How substitutions change a binder for a GIY-YIG homing endonuclease: a step-by-step tutorial

The target is a GIY-YIG homing endonuclease from the fungus Favolaschia claudopus, a member of a family of DNA-cutting enzymes. The sequence used may be one domain of it.

Target sequence: MDLVDWSAPGFPPSWQAVLDARSAGGHSTLPAQPPKRSHETEPTPAIPPELLGHGYVLYGYLMTVEEMEALATKYSNLGYAEVYSDKEYRRQSYTRIAVHRTARKVGMKVHIHSQPYHDFIAYFSSARRGAISIRQIPVPSKLEEFANEMGIKQKPRWHQARTIT

The binder is a small protein of 73 residues.

Starting design: MPTEEEVKQALYDLQDLVLDSDLSEKQIEHILFALKEAGEKWPKPSEFDKFLAFLKEVKEWLESGGKAKPPFF

Co-folded model of the target and the binder:
Amino acid sequence: MDLVDWSAPGFPPSWQAVLDARSAGGHSTLPAQPPKRSHETEPTPAIPPELLGHGYVLYGYLMTVEEMEALATKYSNLGYAEVYSDKEYRRQSYTRIAVHRTARKVGMKVHIHSQPYHDFIAYFSSARRGAISIRQIPVPSKLEEFANEMGIKQKPRWHQARTIT
Amino acid sequence: MPTEEEVKQALYDLQDLVLDSDLSEKQIEHILFALKEAGEKWPKPSEFDKFLAFLKEVKEWLESGGKAKPPFF
Repeated sequence: MDLVDWSAPGFPPSWQAVLDARSAGGHSTLPAQPPKRSHETEPTPAIPPELLGHGYVLYGYLMTVEEMEALATKYSNLGYAEVYSDKEYRRQSYTRIAVHRTARKVGMKVHIHSQPYHDFIAYFSSARRGAISIRQIPVPSKLEEFANEMGIKQKPRWHQARTIT
Repeated sequence: MPTEEEVKQALYDLQDLVLDSDLSEKQIEHILFALKEAGEKWPKPSEFDKFLAFLKEVKEWLESGGKAKPPFF
């Protein structure tokens, strides 16, 4: 039997929050929270020769465990950190929240590539076999603003993307 | 039988979908809190297949935008 009874005993009560969020906008398109977008862009930097042979590369920030833990500490006053028992899940979740909030504050779009127990990459463009997906990215001053808010001390660069397999 | 890593990847993919949505910040926080509780307190290894099915239904519900009945009620 392939049916799942999600009303069965043991279903977490917290799923009422998911229902409430969908009910608030479930019959119409929810209004987009207006982003503070920068209209100034510059071309995505060229892929370095040493990475041209790699199948999937991302331009942005490779976040260290230490940087992600610092974000979790910074956001612990929001109450999320004290309810997370799994340190890897906590680190990933807070970093995702931080990326989302910082991108909205700065007015830019940021993408995430991460896997359990592996690196976390916040990126602005990607390439597959040398073909750049996003040819215009926010100007360097916007990238710097994002990095400063995130506590990232390095400049953005191309990184090889790790796959699950 | 699904692995813990597969379950976590499904959770992170769903979190990314929620964070990239048009939902309000409060709605996003509520959904992420619910996903966190489900991920930490509900599944045991013997129930990973059920949990993955649940996450898939939540994802499809979010992507549909307008199903009359959500997957858990």

Every pose and every verdict on binding here comes from computed structure prediction; nothing has been measured.

The starting design has three helices and a loop-like tail. In the model, helix 1 lies along a charged stretch of the target: the binder's Lys8 pairs with the target's Asp86 and Glu88, Asp16 with Arg96, and Asp20 with Lys109. Helix 2 brings greasy side chains to the target's Ala17, Val18, Ala21 and Ile97. Helix 3 and the tail cover the target's Trp6 and Trp15. Each step below tests one or two substitutions on the template, meaning the best design so far. Try to answer before reading on.

Step 1. True or false: with glutamate 40 to tyrosine, the binder no longer binds the target as well as the template. Glu40 sits late in helix 2 and rests against the target's Val83. Prediction: True, it binds less well, so the template is unchanged. The model finds no reliable placement for the variant, so there are no new contacts to read and the reason stays open.

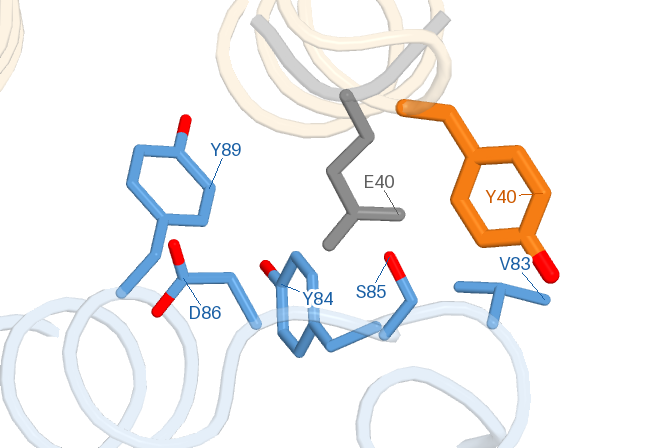
Glutamate 40 to tyrosine, with the old side chain in gray, the new one in orange and target residues including Val83, Tyr84 and Asp86 in blue. Only one of the repeated predictions is pictured each time, with dashes for its possible hydrogen bonds; some don't hold up in repeat predictions, and the text doesn't count them.

Step 2. Say we engineer aspartate 16 to glutamate and leucine 62 to arginine into the binder. Gain, loss, or no real change in binding? Asp16, in helix 1, packs against the target's Arg96 and forms a salt bridge with it. Leu62, in helix 3, only grazes the target's Arg22. Prediction: Loss, and a large one; the template stays. No trustworthy pose comes back. Glutamate keeps the negative charge but is longer, so it may fit less well beside Arg96, though the pair cannot be separated here.

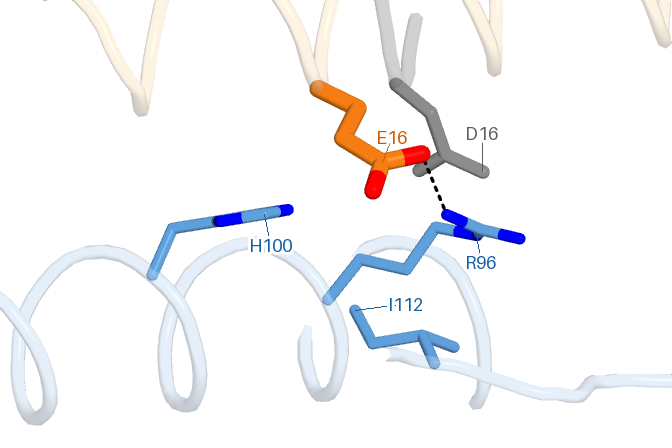
Aspartate 16 to glutamate, with the target's Arg96, His100 and Ile112.

Step 3. Choose one label for glutamine 15 to arginine plus proline 70 to leucine: beneficial, detrimental, or neutral. Gln15, in helix 1, hydrogen-bonds to the target's Tyr89 and Ser93 and packs on Arg96. Pro70, in the tail, has no lasting contact with the target. Prediction: Detrimental, strongly so, and the template stands. The variant's pose is too uncertain to read. One plausible factor is charge, since arginine 15 would bring a second positive group near the target's Arg96.

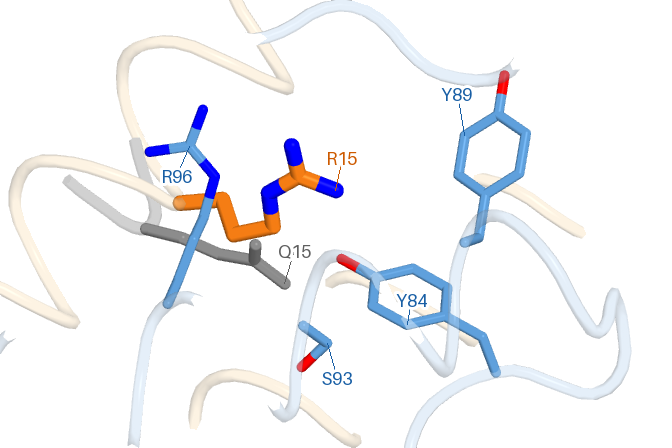
Glutamine 15 to arginine, with the target's Tyr84, Tyr89, Ser93 and Arg96.

Step 4. Phenylalanine 33 to isoleucine with glutamate 57 to lysine: keep or toss, binding-wise? Phe33, in helix 2, holds no stable contact with the target, and Glu57, in helix 3, only brushes its Val4 and Trp6. Prediction: Keep; binding improves, and both substitutions pass into the new template. Ile33 now packs on the target's Tyr80, while Lys57 touches nothing steadily. The binder also shifts: Asp16 gains a hydrogen bond to the target's His100, and Leu19 reaches Ile97, while Lys36 lets go of Tyr89. The better-seated isoleucine may contribute, but the two substitutions were not tested apart.

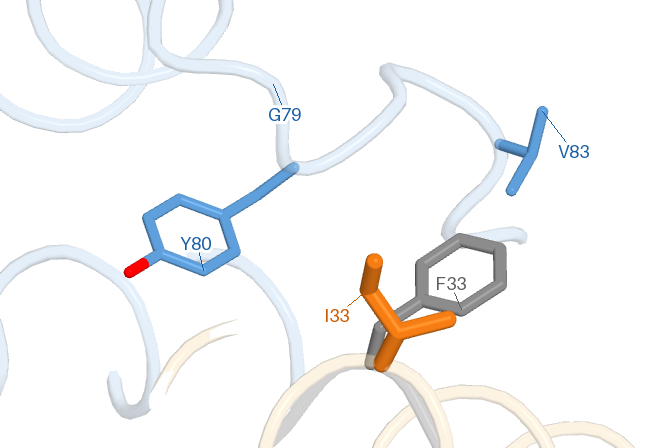
Phenylalanine 33 to isoleucine, with the target's Gly79, Tyr80 and Val83.

Step 5. Sorry for my English, but I want to ask: after leucine 32 to phenylalanine, is the binding to the target going down? Leu32, in helix 2, packs on the target's Tyr80 and Ile97. Prediction: No, it goes up instead, and by a large margin, so Phe32 joins the template. Phe32 touches the same two residues. Around it the pose shifts: Glu4 now meets the target's Tyr84, Ile31 meets Trp15 and Ile33 meets Ser14, while Tyr12 gives up its hydrogen bond to Glu88. The larger, aromatic side chain probably fills this greasy spot more fully.

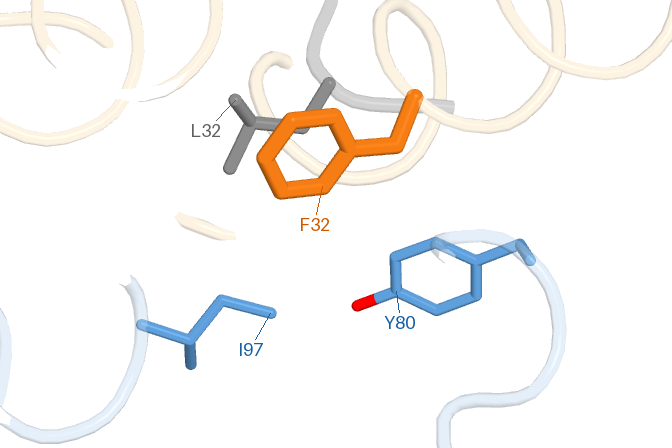
Leucine 32 to phenylalanine, with the target's Tyr80 and Ile97.

Step 6. True or false: with aspartate 16 to glutamate and glutamate 29 to serine, the binder no longer binds the target as well as the template. Asp16 now has both its salt bridge to the target's Arg96 and a hydrogen bond to His100. Glu29, in helix 2, packs on the target's Tyr80. Prediction: True, it binds far less well, and the template is kept. The model cannot place the variant with confidence. The longer acid at 16 may disturb a close fit, but serine 29 also removes a charge, and the blame cannot be divided.

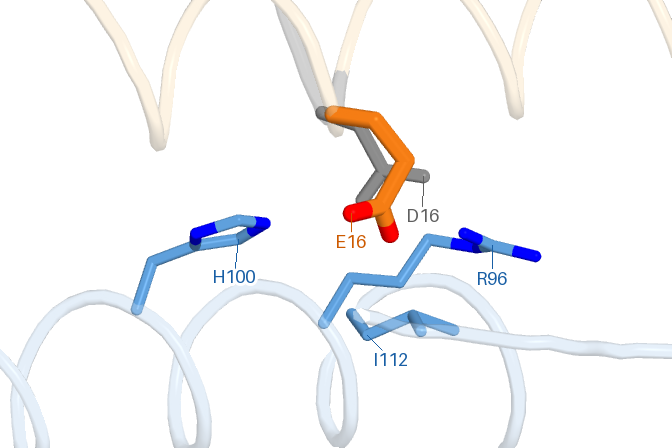
Aspartate 16 to glutamate, with the target's Arg96, His100 and Ile112.

Step 7. Say we engineer isoleucine 33 to valine into the binder. Gain, loss, or no real change in binding? Ile33 packs on the target's Ser14 and Tyr80. Prediction: Loss, a large one, from a single substitution; the template holds. Val33 merely skims the target's Gly79. The pose moves as well: Glu4, Val7 and Lys8 all leave the target's Tyr84, and Lys8 turns to Glu88, Pro116 and Tyr117. Valine is slightly smaller, and probably falls short of the surface that isoleucine reaches.

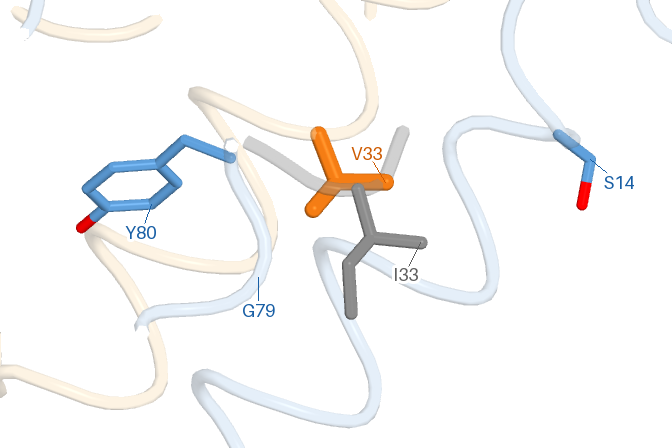
Isoleucine 33 to valine, with the target's Ser14, Gly79 and Tyr80.

Step 8. Choose one label for leucine 19 to aspartate plus proline 71 to leucine: beneficial, detrimental, or neutral. Leu19, near the end of helix 1, packs on the target's Arg96, Ile97 and His100. Pro71, in the tail, makes no steady contact. Prediction: Detrimental, and heavily; the template remains. No dependable pose is available. A charged aspartate likely cannot replace leucine's greasy packing against Ile97, though proline 71 changed at the same time.

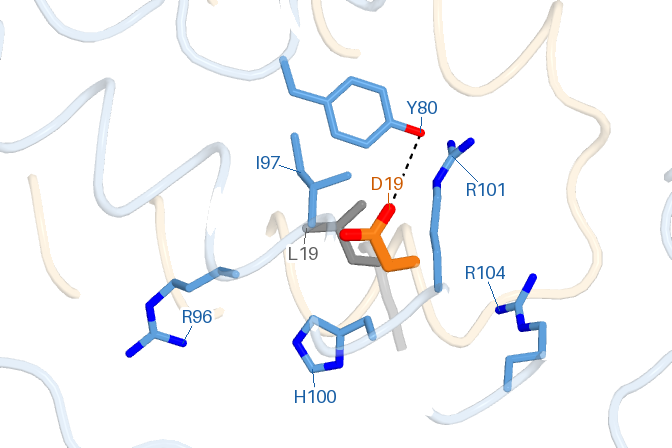
Leucine 19 to aspartate, with target residues including Arg96, Ile97 and His100.

Step 9. Lysine 36 to leucine with alanine 38 to phenylalanine: keep or toss, binding-wise? Both sit in helix 2. Lys36 packs on the target's Tyr80, and Ala38 has no stable partner there. Prediction: Toss; binding worsens greatly, and the template carries on. Yet the new side chains find plenty to touch: Leu36 meets the target's Tyr80 and Tyr84, and Phe38 meets Trp6, Phe11 and Trp15. Meanwhile the binder shifts, and Glu4, Val7 and Lys8 lose Tyr84. Perhaps the bulky phenylalanine forces that shift, but the pair leaves this unproven.

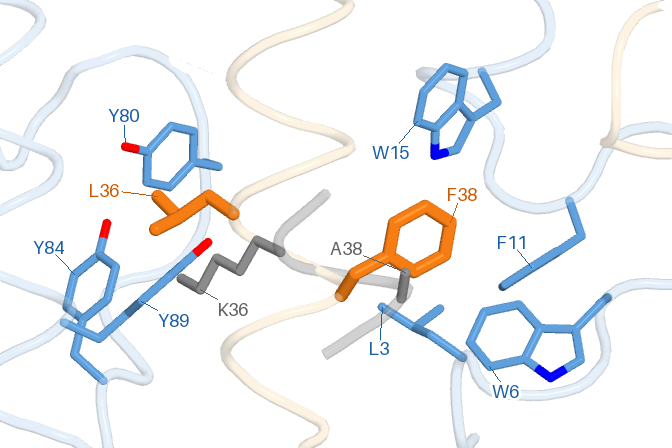
Lysine 36 to leucine and alanine 38 to phenylalanine, with target residues including Trp6, Phe11, Trp15, Tyr80 and Tyr84.

Step 10. Let me ask simply: after phenylalanine 73 to asparagine, is the binding to the target going down? Phe73 is the last residue of the tail, and in the template it has no lasting contact with the target. Prediction: No, it stays level, and the template is not replaced. Asn73 just grazes the target's Trp6, and the pose shifts somewhat. With so little contact at this end to begin with, there is probably little to lose.

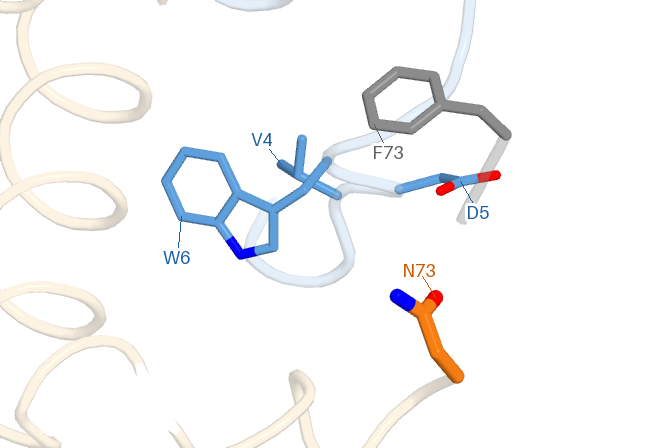
Phenylalanine 73 to asparagine, with the target's Val4, Asp5 and Trp6.

Step 11. True or false: with glutamine 27 to glutamate and lysine 41 to leucine, the binder no longer binds the target as well as the template. Gln27, early in helix 2, lightly touches the target's Val18, Ala21, Arg22 and Leu30. Lys41, at the helix's far end, brushes Gly10. Prediction: False; it binds about as well, and the template stays in place. Glu27 forms a salt bridge with the target's Arg22, and Leu41 packs on Pro12. But Glu29 and Ile33 lose their packing on Tyr80, which may cancel the gains.

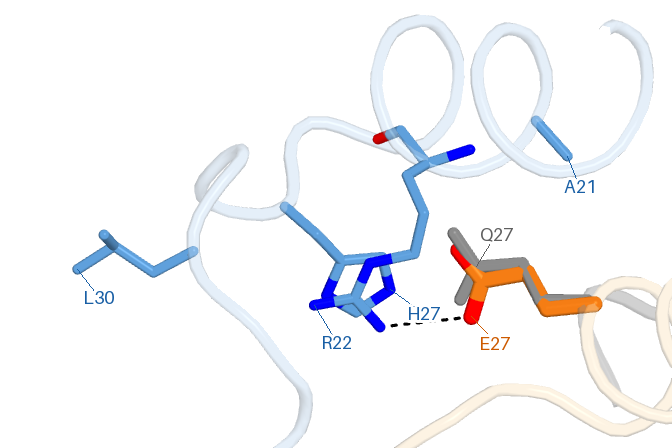
Glutamine 27 to glutamate, with the target's Ala21, Arg22, His27 and Leu30.

Step 12. Say we engineer glutamine 27 to glutamate and glutamate 29 to lysine into the binder. Gain, loss, or no real change in binding? Gln27 has the same light contacts as before, and Glu29 packs on the target's Tyr80. Prediction: Loss, and a large one; the template stays. The variant has no clear pose. Glutamate 27 was tolerated in the previous step beside a different partner, so suspicion leans toward lysine 29, which reverses a charge on a surface rich in arginine. That is an inference, not a clean test.

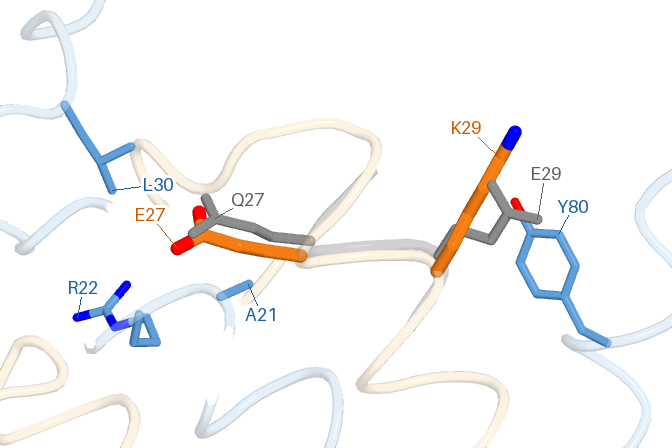
Glutamine 27 to glutamate and glutamate 29 to lysine, with the target's Ala21, Arg22, Leu30 and Tyr80.

Step 13. Choose one label for phenylalanine 32 to asparagine plus lysine 57 to glycine: beneficial, detrimental, or neutral. Phe32 packs on the target's Tyr80 and Ile97, while Lys57 has no stable contact. Prediction: Detrimental, by a wide margin, so the template is retained. The pose cannot be trusted. Small, polar asparagine is a poor stand-in for an aromatic ring against Ile97, which may explain much of the drop, although glycine 57 could add to it.

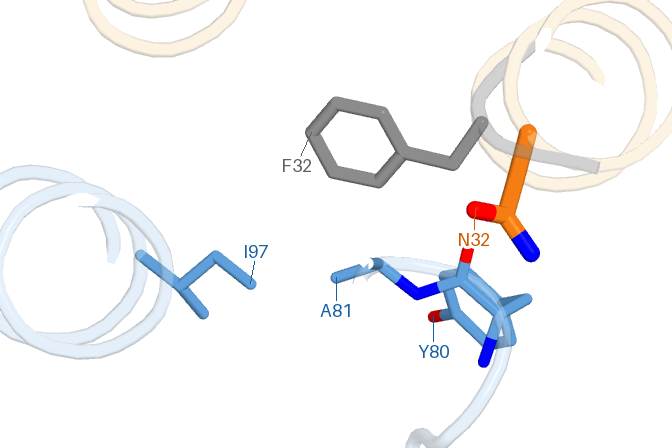
Phenylalanine 32 to asparagine, with the target's Tyr80, Ala81 and Ile97.

Step 14. Tyrosine 12 to phenylalanine with glutamate 29 to lysine: keep or toss, binding-wise? Tyr12, in helix 1, packs on the target's Tyr89, Gln92, Arg96 and Pro116; Glu29 packs on Tyr80. Prediction: Toss; binding worsens greatly, and the template survives. The binder takes a different pose. Phe12 still covers Tyr89, Gln92 and Arg96, while Lys29 leaves Tyr80 and only grazes the target's Leu19. The charge reversal at 29 may again be involved, but neither substitution is isolated.

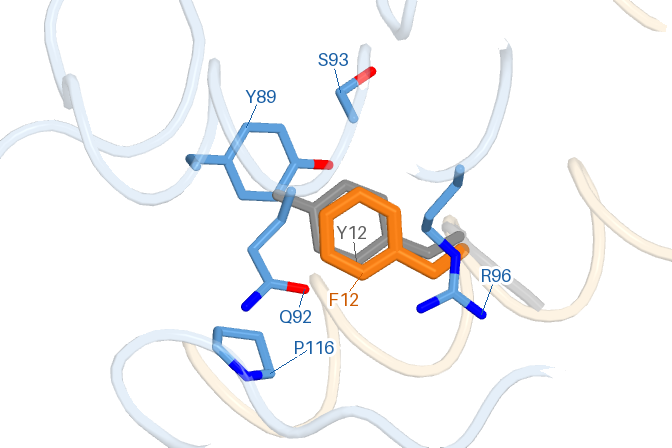
Tyrosine 12 to phenylalanine, with the target's Tyr89, Gln92, Ser93, Arg96 and Pro116.

Step 15. Another plain question: after aspartate 20 to glutamine and proline 71 to valine, is the binding to the target going down? Asp20, at the end of helix 1, packs on the target's His100 and forms a salt bridge with Lys109. Pro71 has no steady contact. Prediction: Yes, it goes down, and far; the template is untouched. Gln20 still packs on His100 but, being uncharged, cannot pair with Lys109. That is a likely cause, though valine 71 came along too. The binder's Glu4, Val7 and Lys8 also leave the target's Tyr84.

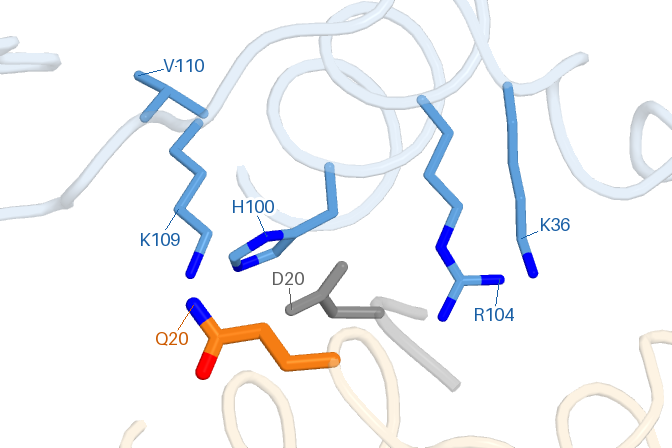
Aspartate 20 to glutamine, with target residues including His100, Arg104 and Lys109.

Step 16. True or false: with leucine 23 to alanine, the binder no longer binds the target as well as the template. Leu23 sits in the loop between helices 1 and 2 and makes only slight contact with the target's Arg22 and Arg104. Prediction: True, it binds far less well, and the template stays. The binder settles in a different pose, where the backbone of Ala23 hydrogen-bonds to the target's Arg22. Such light contacts do not explain so large a loss.

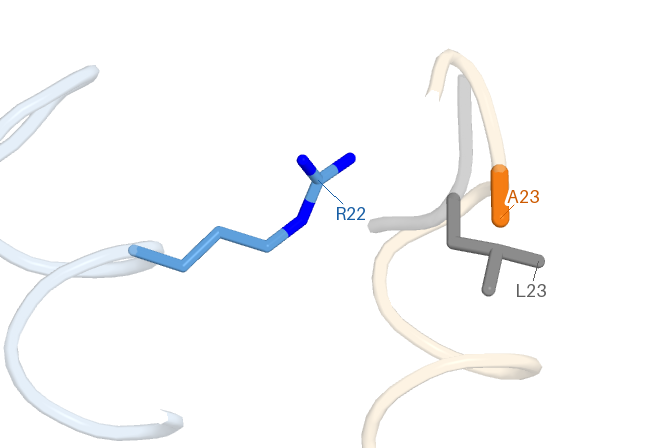
Leucine 23 to alanine, with the target's Arg22.

Step 17. Say we engineer glutamate 29 to aspartate and alanine 34 to lysine into the binder. Gain, loss, or no real change in binding? Glu29 packs on the target's Tyr80, and Ala34, also in helix 2, packs on Trp15. Prediction: Loss, a large one; the template stands. Asp29 actually gains a hydrogen bond to Tyr80 and a salt bridge with Arg101. Lys34 leaves Trp15 for Val4 and the backbone of Asp5, and again the binder's first helix slips off Tyr84. A long, charged side chain probably does not fit where small alanine sat, but the pair was tested together.

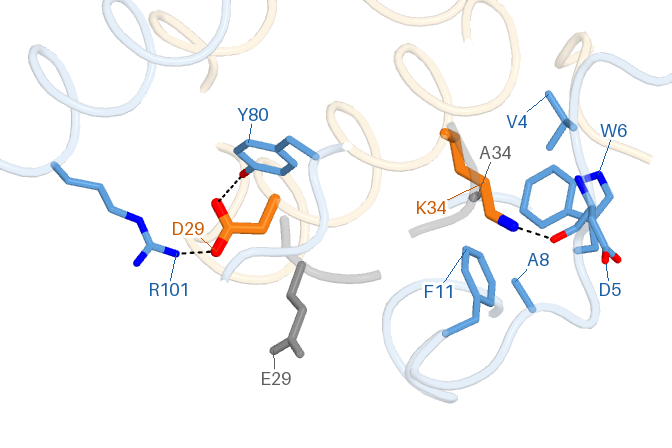
Alanine 34 to lysine and glutamate 29 to aspartate, with target residues including Val4, Asp5, Tyr80 and Arg101.

Step 18. Choose one label for phenylalanine 48 to tyrosine: beneficial, detrimental, or neutral. Phe48, at the start of helix 3, has only a glancing contact with the target's Tyr84. Prediction: Detrimental, plainly but not drastically, and the template remains. Tyr48 touches Tyr84 just as lightly. Elsewhere Ile33 loses the target's Ser14 and Lys36 loses Tyr80, while Phe54 gains Trp15. Those losses may matter, but the contacts do not show how one added hydroxyl would cause them.

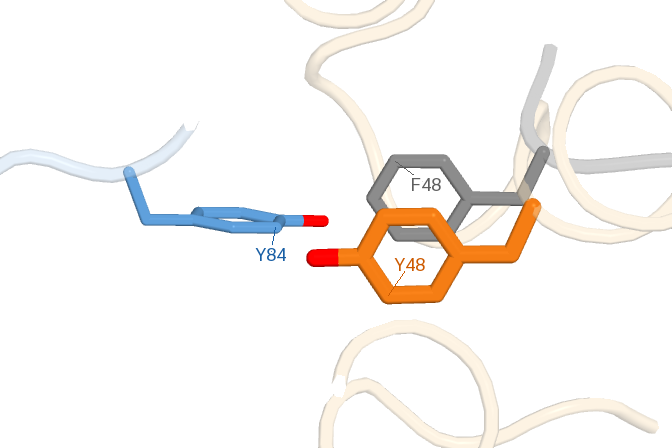
Phenylalanine 48 to tyrosine, with the target's Tyr84.

Step 19. Glutamate 37 to arginine: keep or toss, binding-wise? Glu37, in helix 2, packs on the target's Pro12 and hydrogen-bonds to both the side chain and the backbone of Ser14. Prediction: Toss; binding worsens greatly, and the template is kept. Arg37 still packs on Pro12, but both hydrogen bonds to Ser14 are gone, and Glu4, Val7 and Lys8 come away from Tyr84. Losing the acid that holds Ser14 is the likely reason.

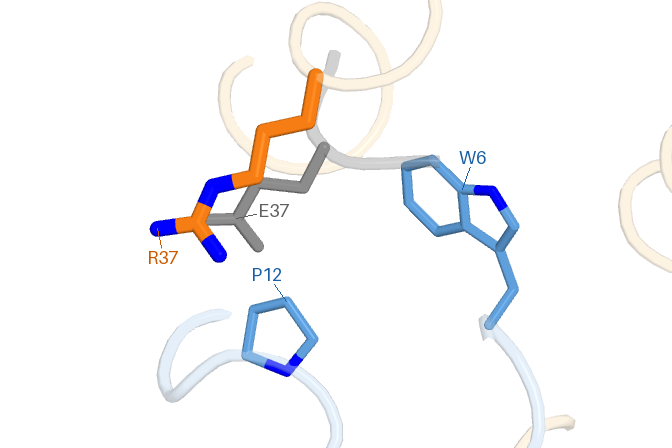
Glutamate 37 to arginine, with the target's Trp6 and Pro12.

The overall best is therefore the template that emerged from step 5. It differs from the starting design by isoleucine 33, lysine 57 and phenylalanine 32, and its computed binding is far better.

Final design: MPTEEEVKQALYDLQDLVLDSDLSEKQIEHIFIALKEAGEKWPKPSEFDKFLAFLKKVKEWLESGGKAKPPFF

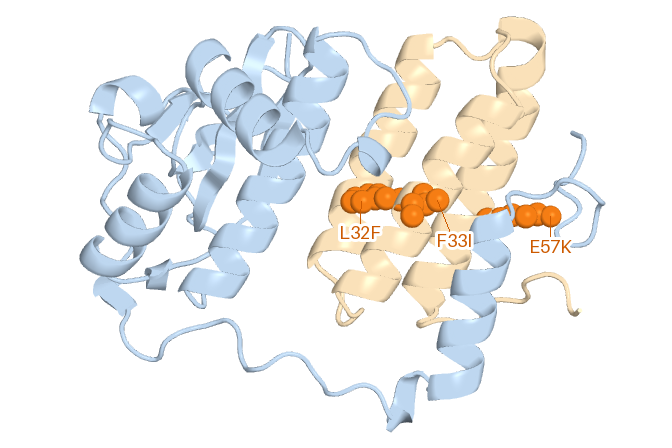
The whole final complex, with the target in pale blue, the binder in pale orange and the side chains that differ from the start as orange spheres.

What does this target want from a binder? The predictions favor a helix 2 that fits closely against the target's Ser14, Trp15, Tyr80 and Ile97. Position 32 wants a large aromatic: phenylalanine is predicted to beat leucine clearly, and asparagine fares badly, though in a pair. Position 33 wants isoleucine; valine alone is enough to cost a great deal of modelled binding. Position 37 wants its acid for Ser14. Position 34 probably wants something small beside Trp15, and position 29 is best left as glutamate, since serine, lysine and aspartate all appear in losing pairs.

Along helix 1, the predictions favor acids at 16 and 20, facing the target's Arg96 and Lys109, with aspartate the safer choice over glutamate at 16. They also favor glutamine at 15 and a greasy leucine at 19. These helix 1 lessons all come from paired substitutions, so they remain tentative. Leu23, Glu40 and Phe48 are better kept, on the evidence of single substitutions, even though their contacts do not explain why. Position 73 appears free to vary, and glutamate 27 with leucine 41 is tolerated as a pair.

What should be avoided? Positive charge at 37 is predicted to hurt, and at 15 and 29 it is suspect. So is adding greasy bulk at 36 and 38, because new contacts do not guarantee better predicted binding. Finally, watch the target's Tyr84: in several of the losing variants, Glu4, Val7 and Lys8 drift away from it together. A substitution is best judged by whether the whole binder keeps its seat, as well as by what the new side chain touches.